# Minibinder design against a cation-binding hemerythrin HHE family protein

The target was a cation-binding hemerythrin HHE family protein from Candidatus Accumulibacter.

Target sequence: MATLEWSAALEIGHTEIDNDHRAMLGLLNRLQEASERSDRVATQAVLAELETLTRDHFAREEQLMREIHYEFSARHQKEHVHLFDEVRAQIEEMSTGIISAAAIAGFIKRWLIDHVETSDRQLAAAFARWRSNRL

Starting binder: MRRLSEEEVVESVRRFIGEDVSEEALATFLRYYLRLYEELRRAGRDKEARREVFRRILRDFKEENPGFPADEAAAVLKHYYFLILLDQ

The predicted pose of the binder on its target:
Amino acid sequence: MATLEWSAALEIGHTEIDNDHRAMLGLLNRLQEASERSDRVATQAVLAELETLTRDHFAREEQLMREIHYEFSARHQKEHVHLFDEVRAQIEEMSTGIISAAAIAGFIKRWLIDHVETSDRQLAAAFARWRSNRL
Amino acid sequence: MRRLSEEEVVESVRRFIGEDVSEEALATFLRYYLRLYEELRRAGRDKEARREVFRRILRDFKEENPGFPADEAAAVLKHYYFLILLDQ
């Protein structure tokens, strides 16, 4: 599984949200590493960190969507609900061995890139428009 | 979201695994996408039924394709699973 590196091209122009995305990618790289070396304790610890960060990050985006009365909030929240469900499922199912934490890390890294490039850029454009109208 | 086209399925494989994926592997992922789509549609909104569909699909993929890197295949299949769930 190839390592994905943070790039400034992924920034959407909202400091807290951009910091969250950078931190999520870092955790996903750590999750992949821990899983690949079969370190169950580290894998569990990183998954717990990922759950907390993901929850807080989605709450920040949803707060922004509420503040600007974002037209497409329902679709965006649906993506958040399903992604968070996958994180929790991996925590619950670690002992089953069906899918490794490294594989989940790979999936979520791709999801993060795609989500930022589509849904979050759309949100960022709406935020810029909202800000402009207030001036 | 509607069912992905053949081109979209192929492009997602390349984004996950890279450009060096054989035509045989691409055809295999297309077959598994279509199977996953149909079985998840039949499972409906039952979370446990959906998870069981995924587990069975992944097991079958691993048995049919033992030489394929398991983590890469699982990541691609989970991506399809996620996209199909968004369609519902």

All structures and binding outcomes below were computed predictions, and none was checked by experiment.

## 1. F16L + D71K + E72D + L86D

When these replacements entered the starting binder, predicted affinity fell sharply. Originally, F16 in helix 1 had packed on target F107 and R110. In helix 4, D71 had hydrogen-bonded to target S100, E72 had touched target M1, and L86 had met target R75, K78 and E79. The mutant could not be placed reliably, leaving the cause unresolved.

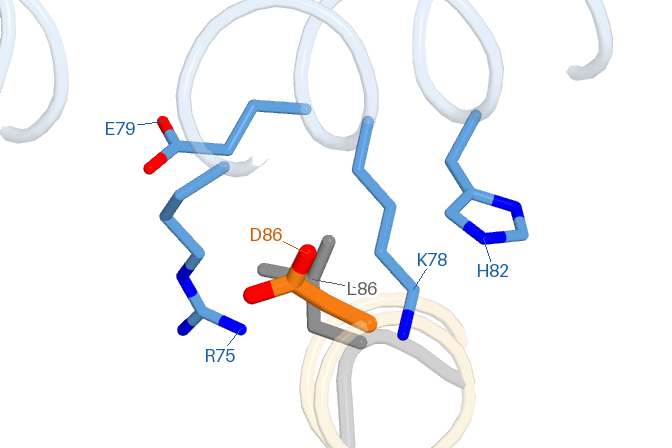
L86D near target R75, K78, E79 and H82, with the mutant laid onto the earlier pose (old side chain gray, new orange, target blue). Only one of the repeated predictions is pictured each time, with dashes for its possible hydrogen bonds; some don't hold up in repeat predictions, and the text doesn't count them.

## 2. R51N + F54L + F82Y + Q88W

In simulations, this mutant was predicted to bind far less favorably than the current lead, still the starting binder, and its position was uncertain. R51N removed the charge that had paired helix 3 with target E92, and F54L shrank a side chain resting on target I99. F82Y added a hydroxyl to a ring nestled among target H82, L83, F107 and W111, possibly a poor fit for that largely nonpolar patch. Q88W altered the barely engaged tail.

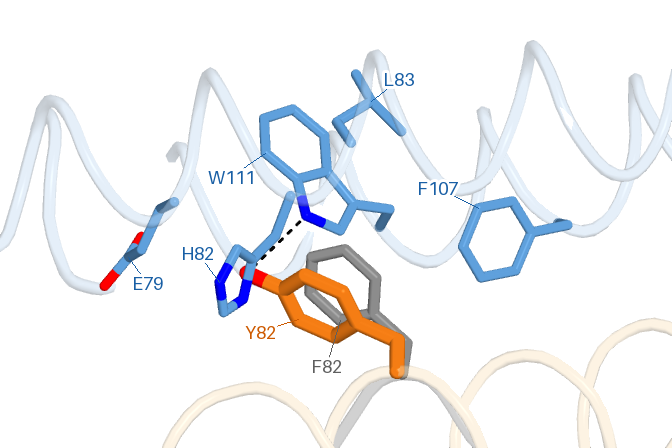
F82Y with target E79, H82, L83, F107 and W111.

## 3. R55K + L58M + E72Q + A75F

The modelled complex was much weaker than the current lead's, with no dependable geometry. Binder R55 had formed a salt bridge with target E93, and binder L58 had covered target I98 and I99. Those replacements and E72Q were fairly conservative. A75F put a bulky ring where a methyl group had met target F107, making crowding a plausible but unproven cause.

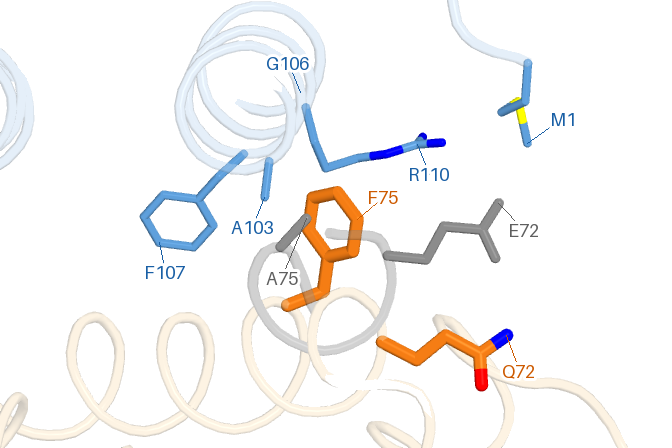
A75F and E72Q with target M1, A103, G106, F107 and R110.

## 4. R55K + D71Y + A74R + F82M

Predicted binding after these replacements was greatly reduced. Besides altering the partner of target E93, they removed the binder carboxylate at target S100, introduced a long cation beside target I99, and took away the binder ring facing target W111. No credible complex emerged to distinguish these effects.

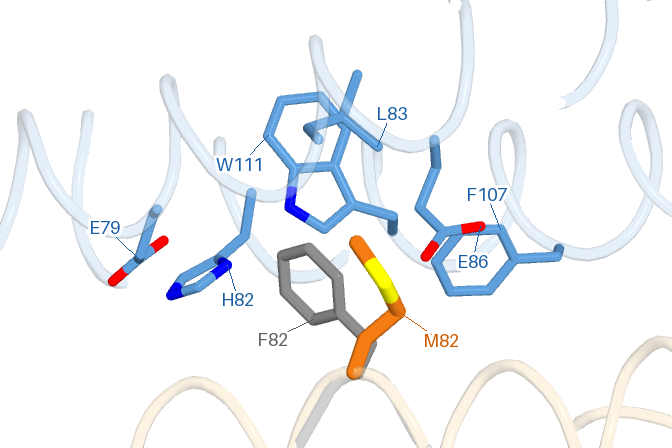
F82M near target H82, L83, F107 and W111, with the mutant laid onto the earlier pose.

## 5. K78L

Carrying K78L, the binder was predicted to bind better, and it became the current lead. The lysine in helix 4 had formed a salt bridge with target E86 while lying against nonpolar I99, I104 and F107. Leucine packed on target Q90 and F107, probably sparing the cost of burying a charge. Binder F54 shifted from target I99 to Q90, and binder A75 gained target A103. The predicted improvement came despite losing both the E86 salt bridge and another between binder K47 and target D85.

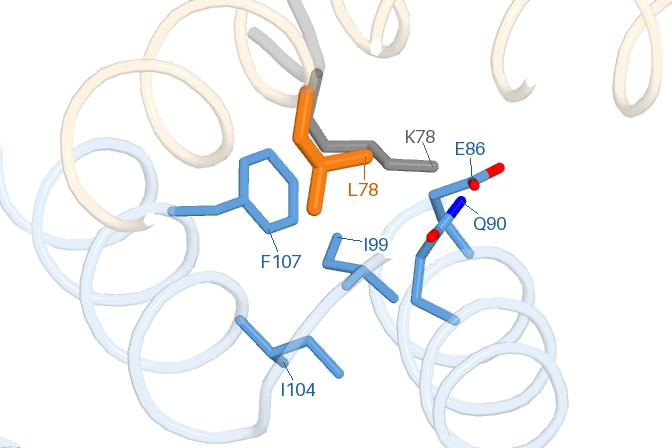
K78L with target E86, Q90, I99, I104 and F107.

## 6. R55Y

For R55Y, the model expected binding to hold. The helix 3 arginine's salt bridge with target E93 gave way to tyrosine packing on target E93, I98 and I99, while a few contacts elsewhere shifted. Nonpolar contact may have offset the lost charge pair. The replacement was not retained.

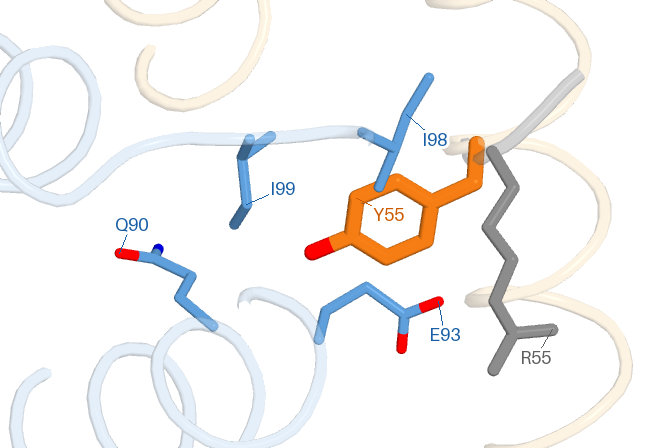
R55Y with target Q90, E93, I98 and I99.

## 7. R55N + D71L + V76E + F82S

With these replacements, computed affinity dropped steeply and the binding mode became indeterminate. The binder lost the side chains that had paired with target E93 and S100, and gained an acid at a position that had only grazed target R110. F82S also stripped the ring from the target patch around F107 and W111, a likely contributor that was not tested alone.

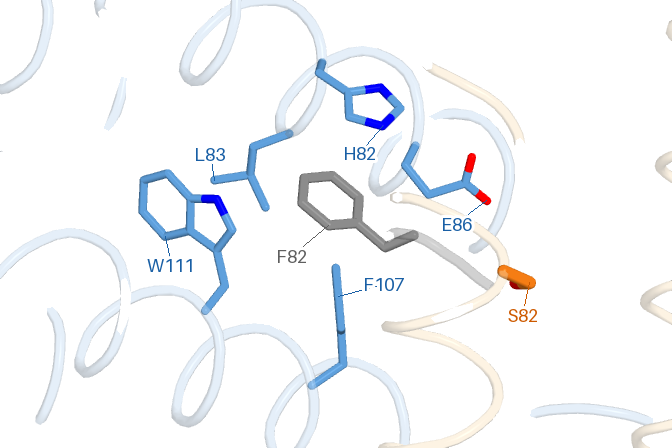
F82S near target H82, L83, F107 and W111, with the mutant laid onto the earlier pose.

## 8. L58S

In simulations, the L58S mutant was predicted to bind about as favorably as the current lead, which was kept. The helix 3 leucine had packed on target I98, whereas serine hardly reached it. Binder H79 lost a hydrogen bond to target D114, and helix 1 gained packing on target G106 and R110. The leucine contact therefore appeared dispensable.

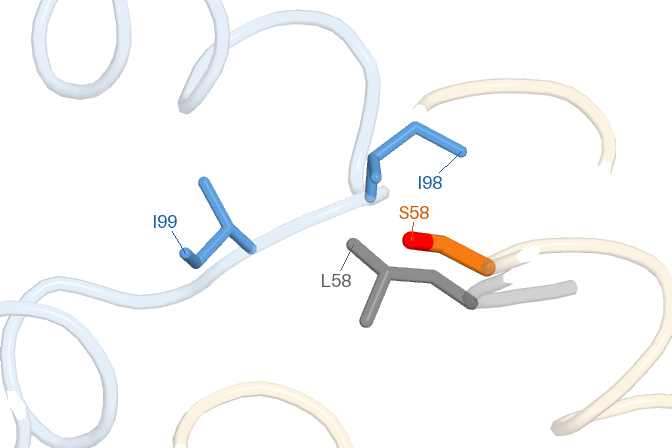
L58S with target I98 and I99.

## 9. F16Y + R51K + L78E + F82Q

This mutant's complex was predicted to be far less tight than the current lead's and had no trustworthy arrangement. F16Y added a hydroxyl near target R110, and R51K changed a marginal contact. L78E and F82Q made both partners of target F107 at those positions polar, and L78E also brought a negative charge near target E86. Either could have disrupted the nonpolar packing.

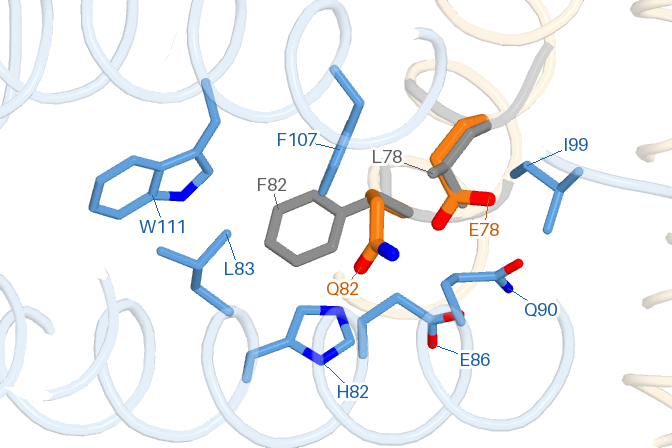
F82Q and L78E near target E86, Q90, F107 and W111, with the mutant laid onto the earlier pose.

## 10. R51S + H79Y + Y80F + L86K

Predicted binding after these replacements improved, and all four were carried forward in the current lead. Like the histidine before it, binder Y79 packed on target F107 and hydrogen-bonded to D114, but its larger ring also reached target R110. Binder S51 and F80 made no persistent contact, and K86 only brushed target H82, where leucine had packed. H79Y offered the most visible explanation, although its contribution was not isolated.

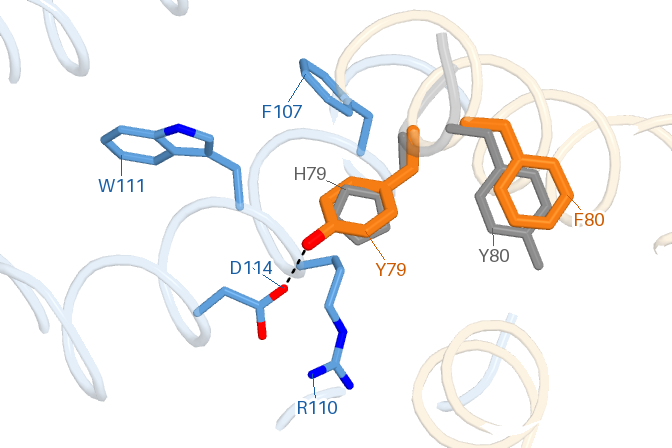
H79Y and Y80F with target F107, R110, W111 and D114.

## 11. F16A + E72M + F82W + K86L

Carrying these replacements, the binder was predicted to bind like the current lead, and they were not kept. Binder A16 gave up most of the packing at target G106 and R110, and M72 lost the contacts with target M1 and A2. Binder W82 covered the same patch as phenylalanine and added hydrogen bonding with the backbone at target H82, while L86 packed on target E79 and H82. Gains and losses may have cancelled.

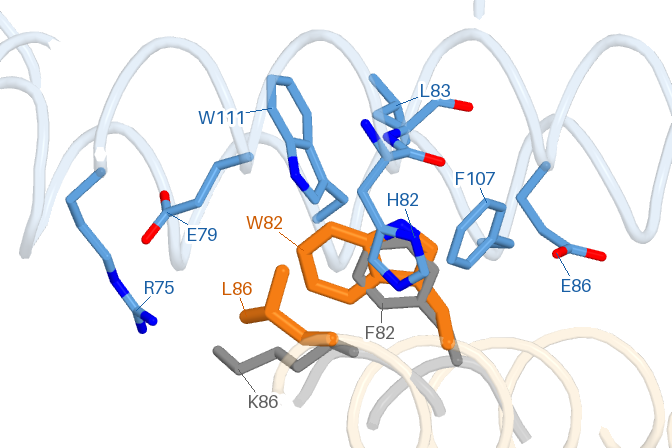
F82W and K86L with target E79, H82, L83, F107 and W111.

## 12. R59K

For R59K, the model expected little change in binding. Both side chains, in helix 3, only skimmed target I98, so the exchange preserved the charge at a peripheral site. The current lead stood.

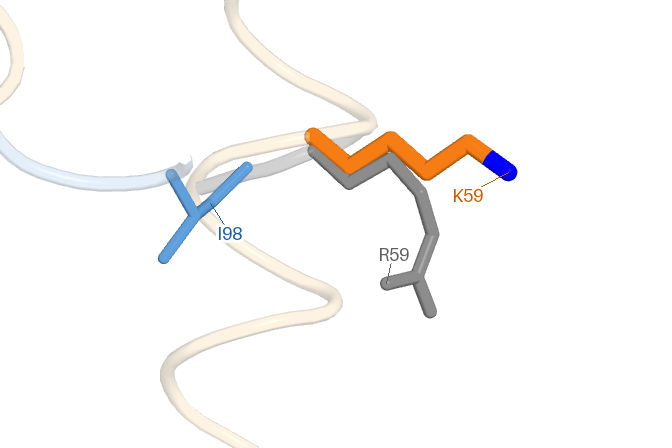
R59K with target I98.

## 13. E72K + Y79T + Y81L + F82V

Once these replacements were made, predicted affinity fell, and they were discarded. Binder T79 lost target R110 and D114 and scarcely met F107, while V82 no longer reached target L83 or W111. Binder K72 kept target M1 but lost the hydrogen bond to the A2 backbone, and L81 still packed on target E86. The smaller side chains at 79 and 82 probably left the target's aromatic patch poorly covered.

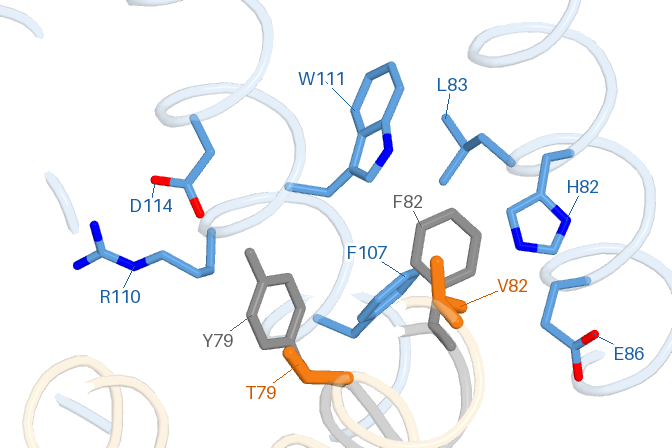
F82V and Y79T with target L83, F107, R110, W111 and D114.

## 14. L58F + R59G + D71Y + Y81F

In simulations, this mutant was predicted to bind less favorably than the current lead. Binder F58 and F81 kept their predecessors' target partners, I98 and I99 for the former and E86 for the latter. Binder Y71 gained packing on target M1 but lost the hydrogen bond to S100, and G59 made no lasting contact. The missing bond or glycine's weak helix preference could have accounted for the decline.

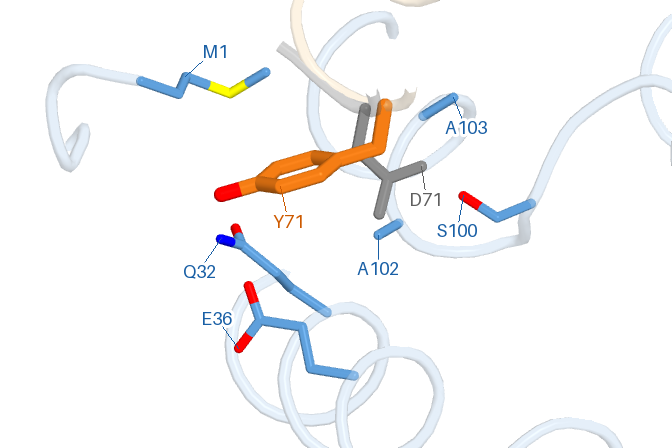
D71Y with target M1, S100, A102 and A103.

## 15. S51K

The modelled S51K complex was about as tight as that of the current lead, which remained in place. The helix 3 serine had made no steady contact, and lysine barely reached target E93. A nearby opposite charge apparently offered little without a salt bridge.

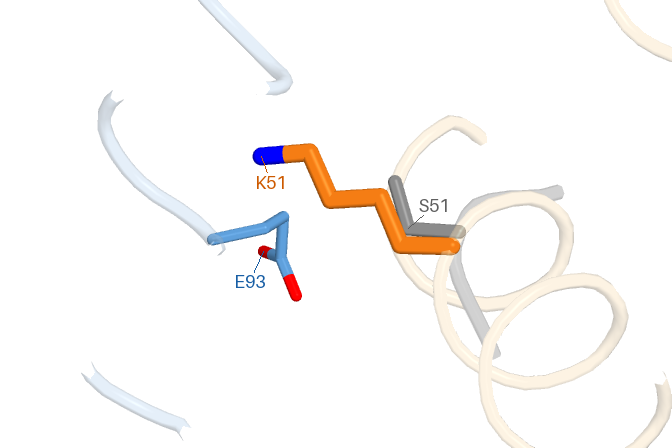
S51K with target E93.

## 16. R15P + L58E + R59S + E72D

Predicted binding after these replacements was severely reduced. Binder P15 still packed on target R110 but lost arginine's backbone hydrogen bond there and its salt bridge with target D114. Proline may also have distorted helix 1. Binder E58 put a charge beside nonpolar target I98 and I99 and hardly touched them, S59 made no stable contact, and D72 lost the hydrogen bond to target A2. The individual costs could not be separated.

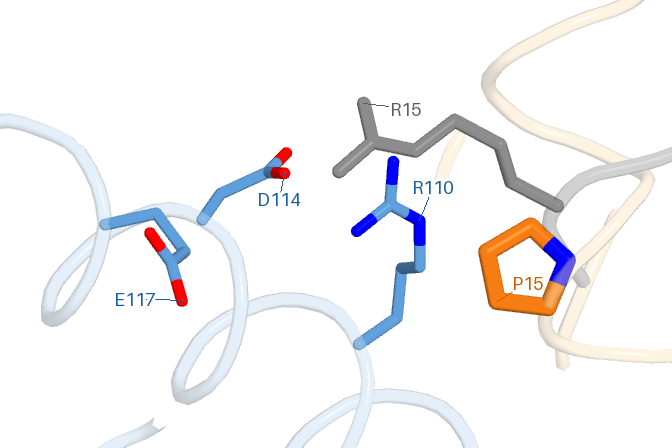
R15P with target R110, D114 and E117.

## 17. E72S

Carrying E72S, the binder was expected to bind much like the current lead, which was retained. The helix 4 glutamate had packed on target M1 and hydrogen-bonded to the backbone of A2. Serine kept the packing and bonded to the M1 backbone instead, suggesting that the contact needed no negative charge.

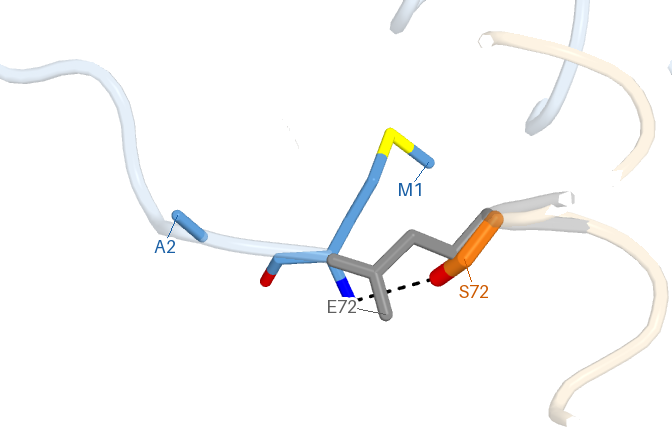
E72S with target M1 and A2.

## 18. L78P

For L78P, the model expected a large fall in binding. Leucine had packed on target Q90 and F107, whereas proline made only glancing contacts. Binder F54 also lost target Q90, and binder F82 lost target L83. Proline lacks a backbone amide hydrogen, so it probably disturbed helix 4 as well as removing nonpolar bulk.

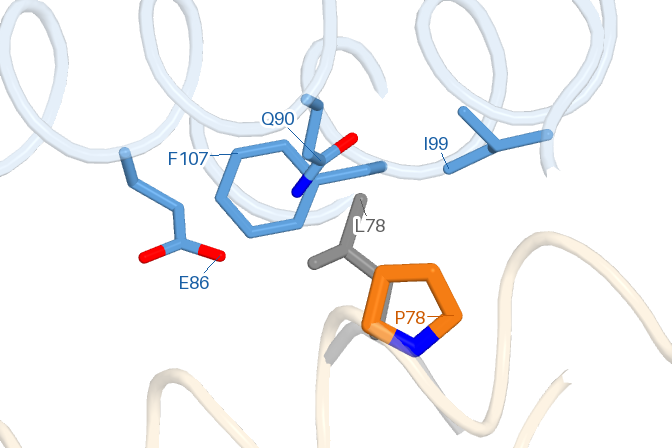
L78P with target E86, Q90, I99 and F107.

## 19. Y79R

When Y79R was introduced, predicted affinity held, and the current lead was kept. Arginine preserved the packing on target F107 and R110 and replaced the hydrogen bond to D114 with a salt bridge. Reach and a polar tip seemed to matter more here than an aromatic ring.

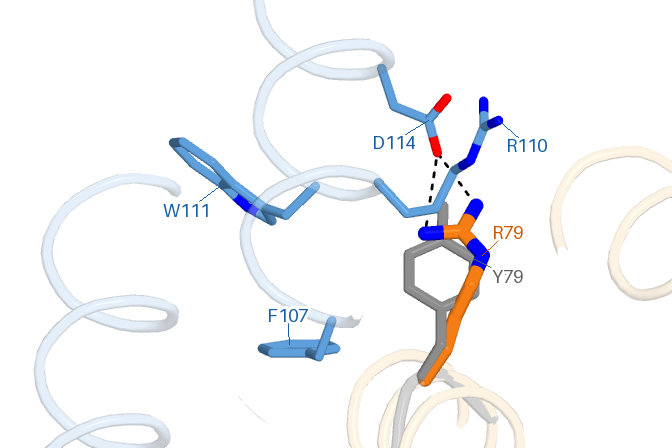
Y79R with target F107, R110, W111 and D114.

## Final design and target preferences

The best design came from mutant 10 and differed from the start by R51S + K78L + H79Y + Y80F + L86K. It was predicted to bind better than the starting binder, with a confidently modelled interface.

Final binder: MRRLSEEEVVESVRRFIGEDVSEEALATFLRYYLRLYEELRRAGRDKEARSEVFRRILRDFKEENPGFPADEAAAVLLYFYFLILKDQ

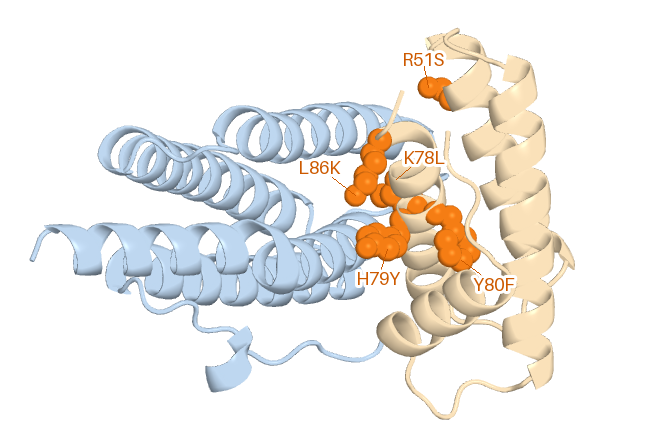
The final complex, with the target pale blue, the binder pale orange and side chains differing from the start as orange spheres.

The predictions favored an intact helix 4 covering the target surface around F107. The clearest preference was at binder position 78, where nonpolar leucine outperformed a salt-bridging lysine. Position 79 suited a long side chain with a polar tip, tyrosine or arginine, spanning target F107, R110 and D114. Position 82 appeared to need phenylalanine or tryptophan against target L83, F107 and W111, although it was never changed alone.

Mutants that held or improved predicted binding also kept binder R15 for target D114, D71 for target S100 and a small A75, but these preferences rested on combined replacements. Binder positions 51, 55, 58, 59 and 72 each tolerated a single replacement without gain. The predictions argued most firmly against proline at 78 and, more tentatively, against proline at 15, an acid at 78, and smaller or more polar side chains at 82.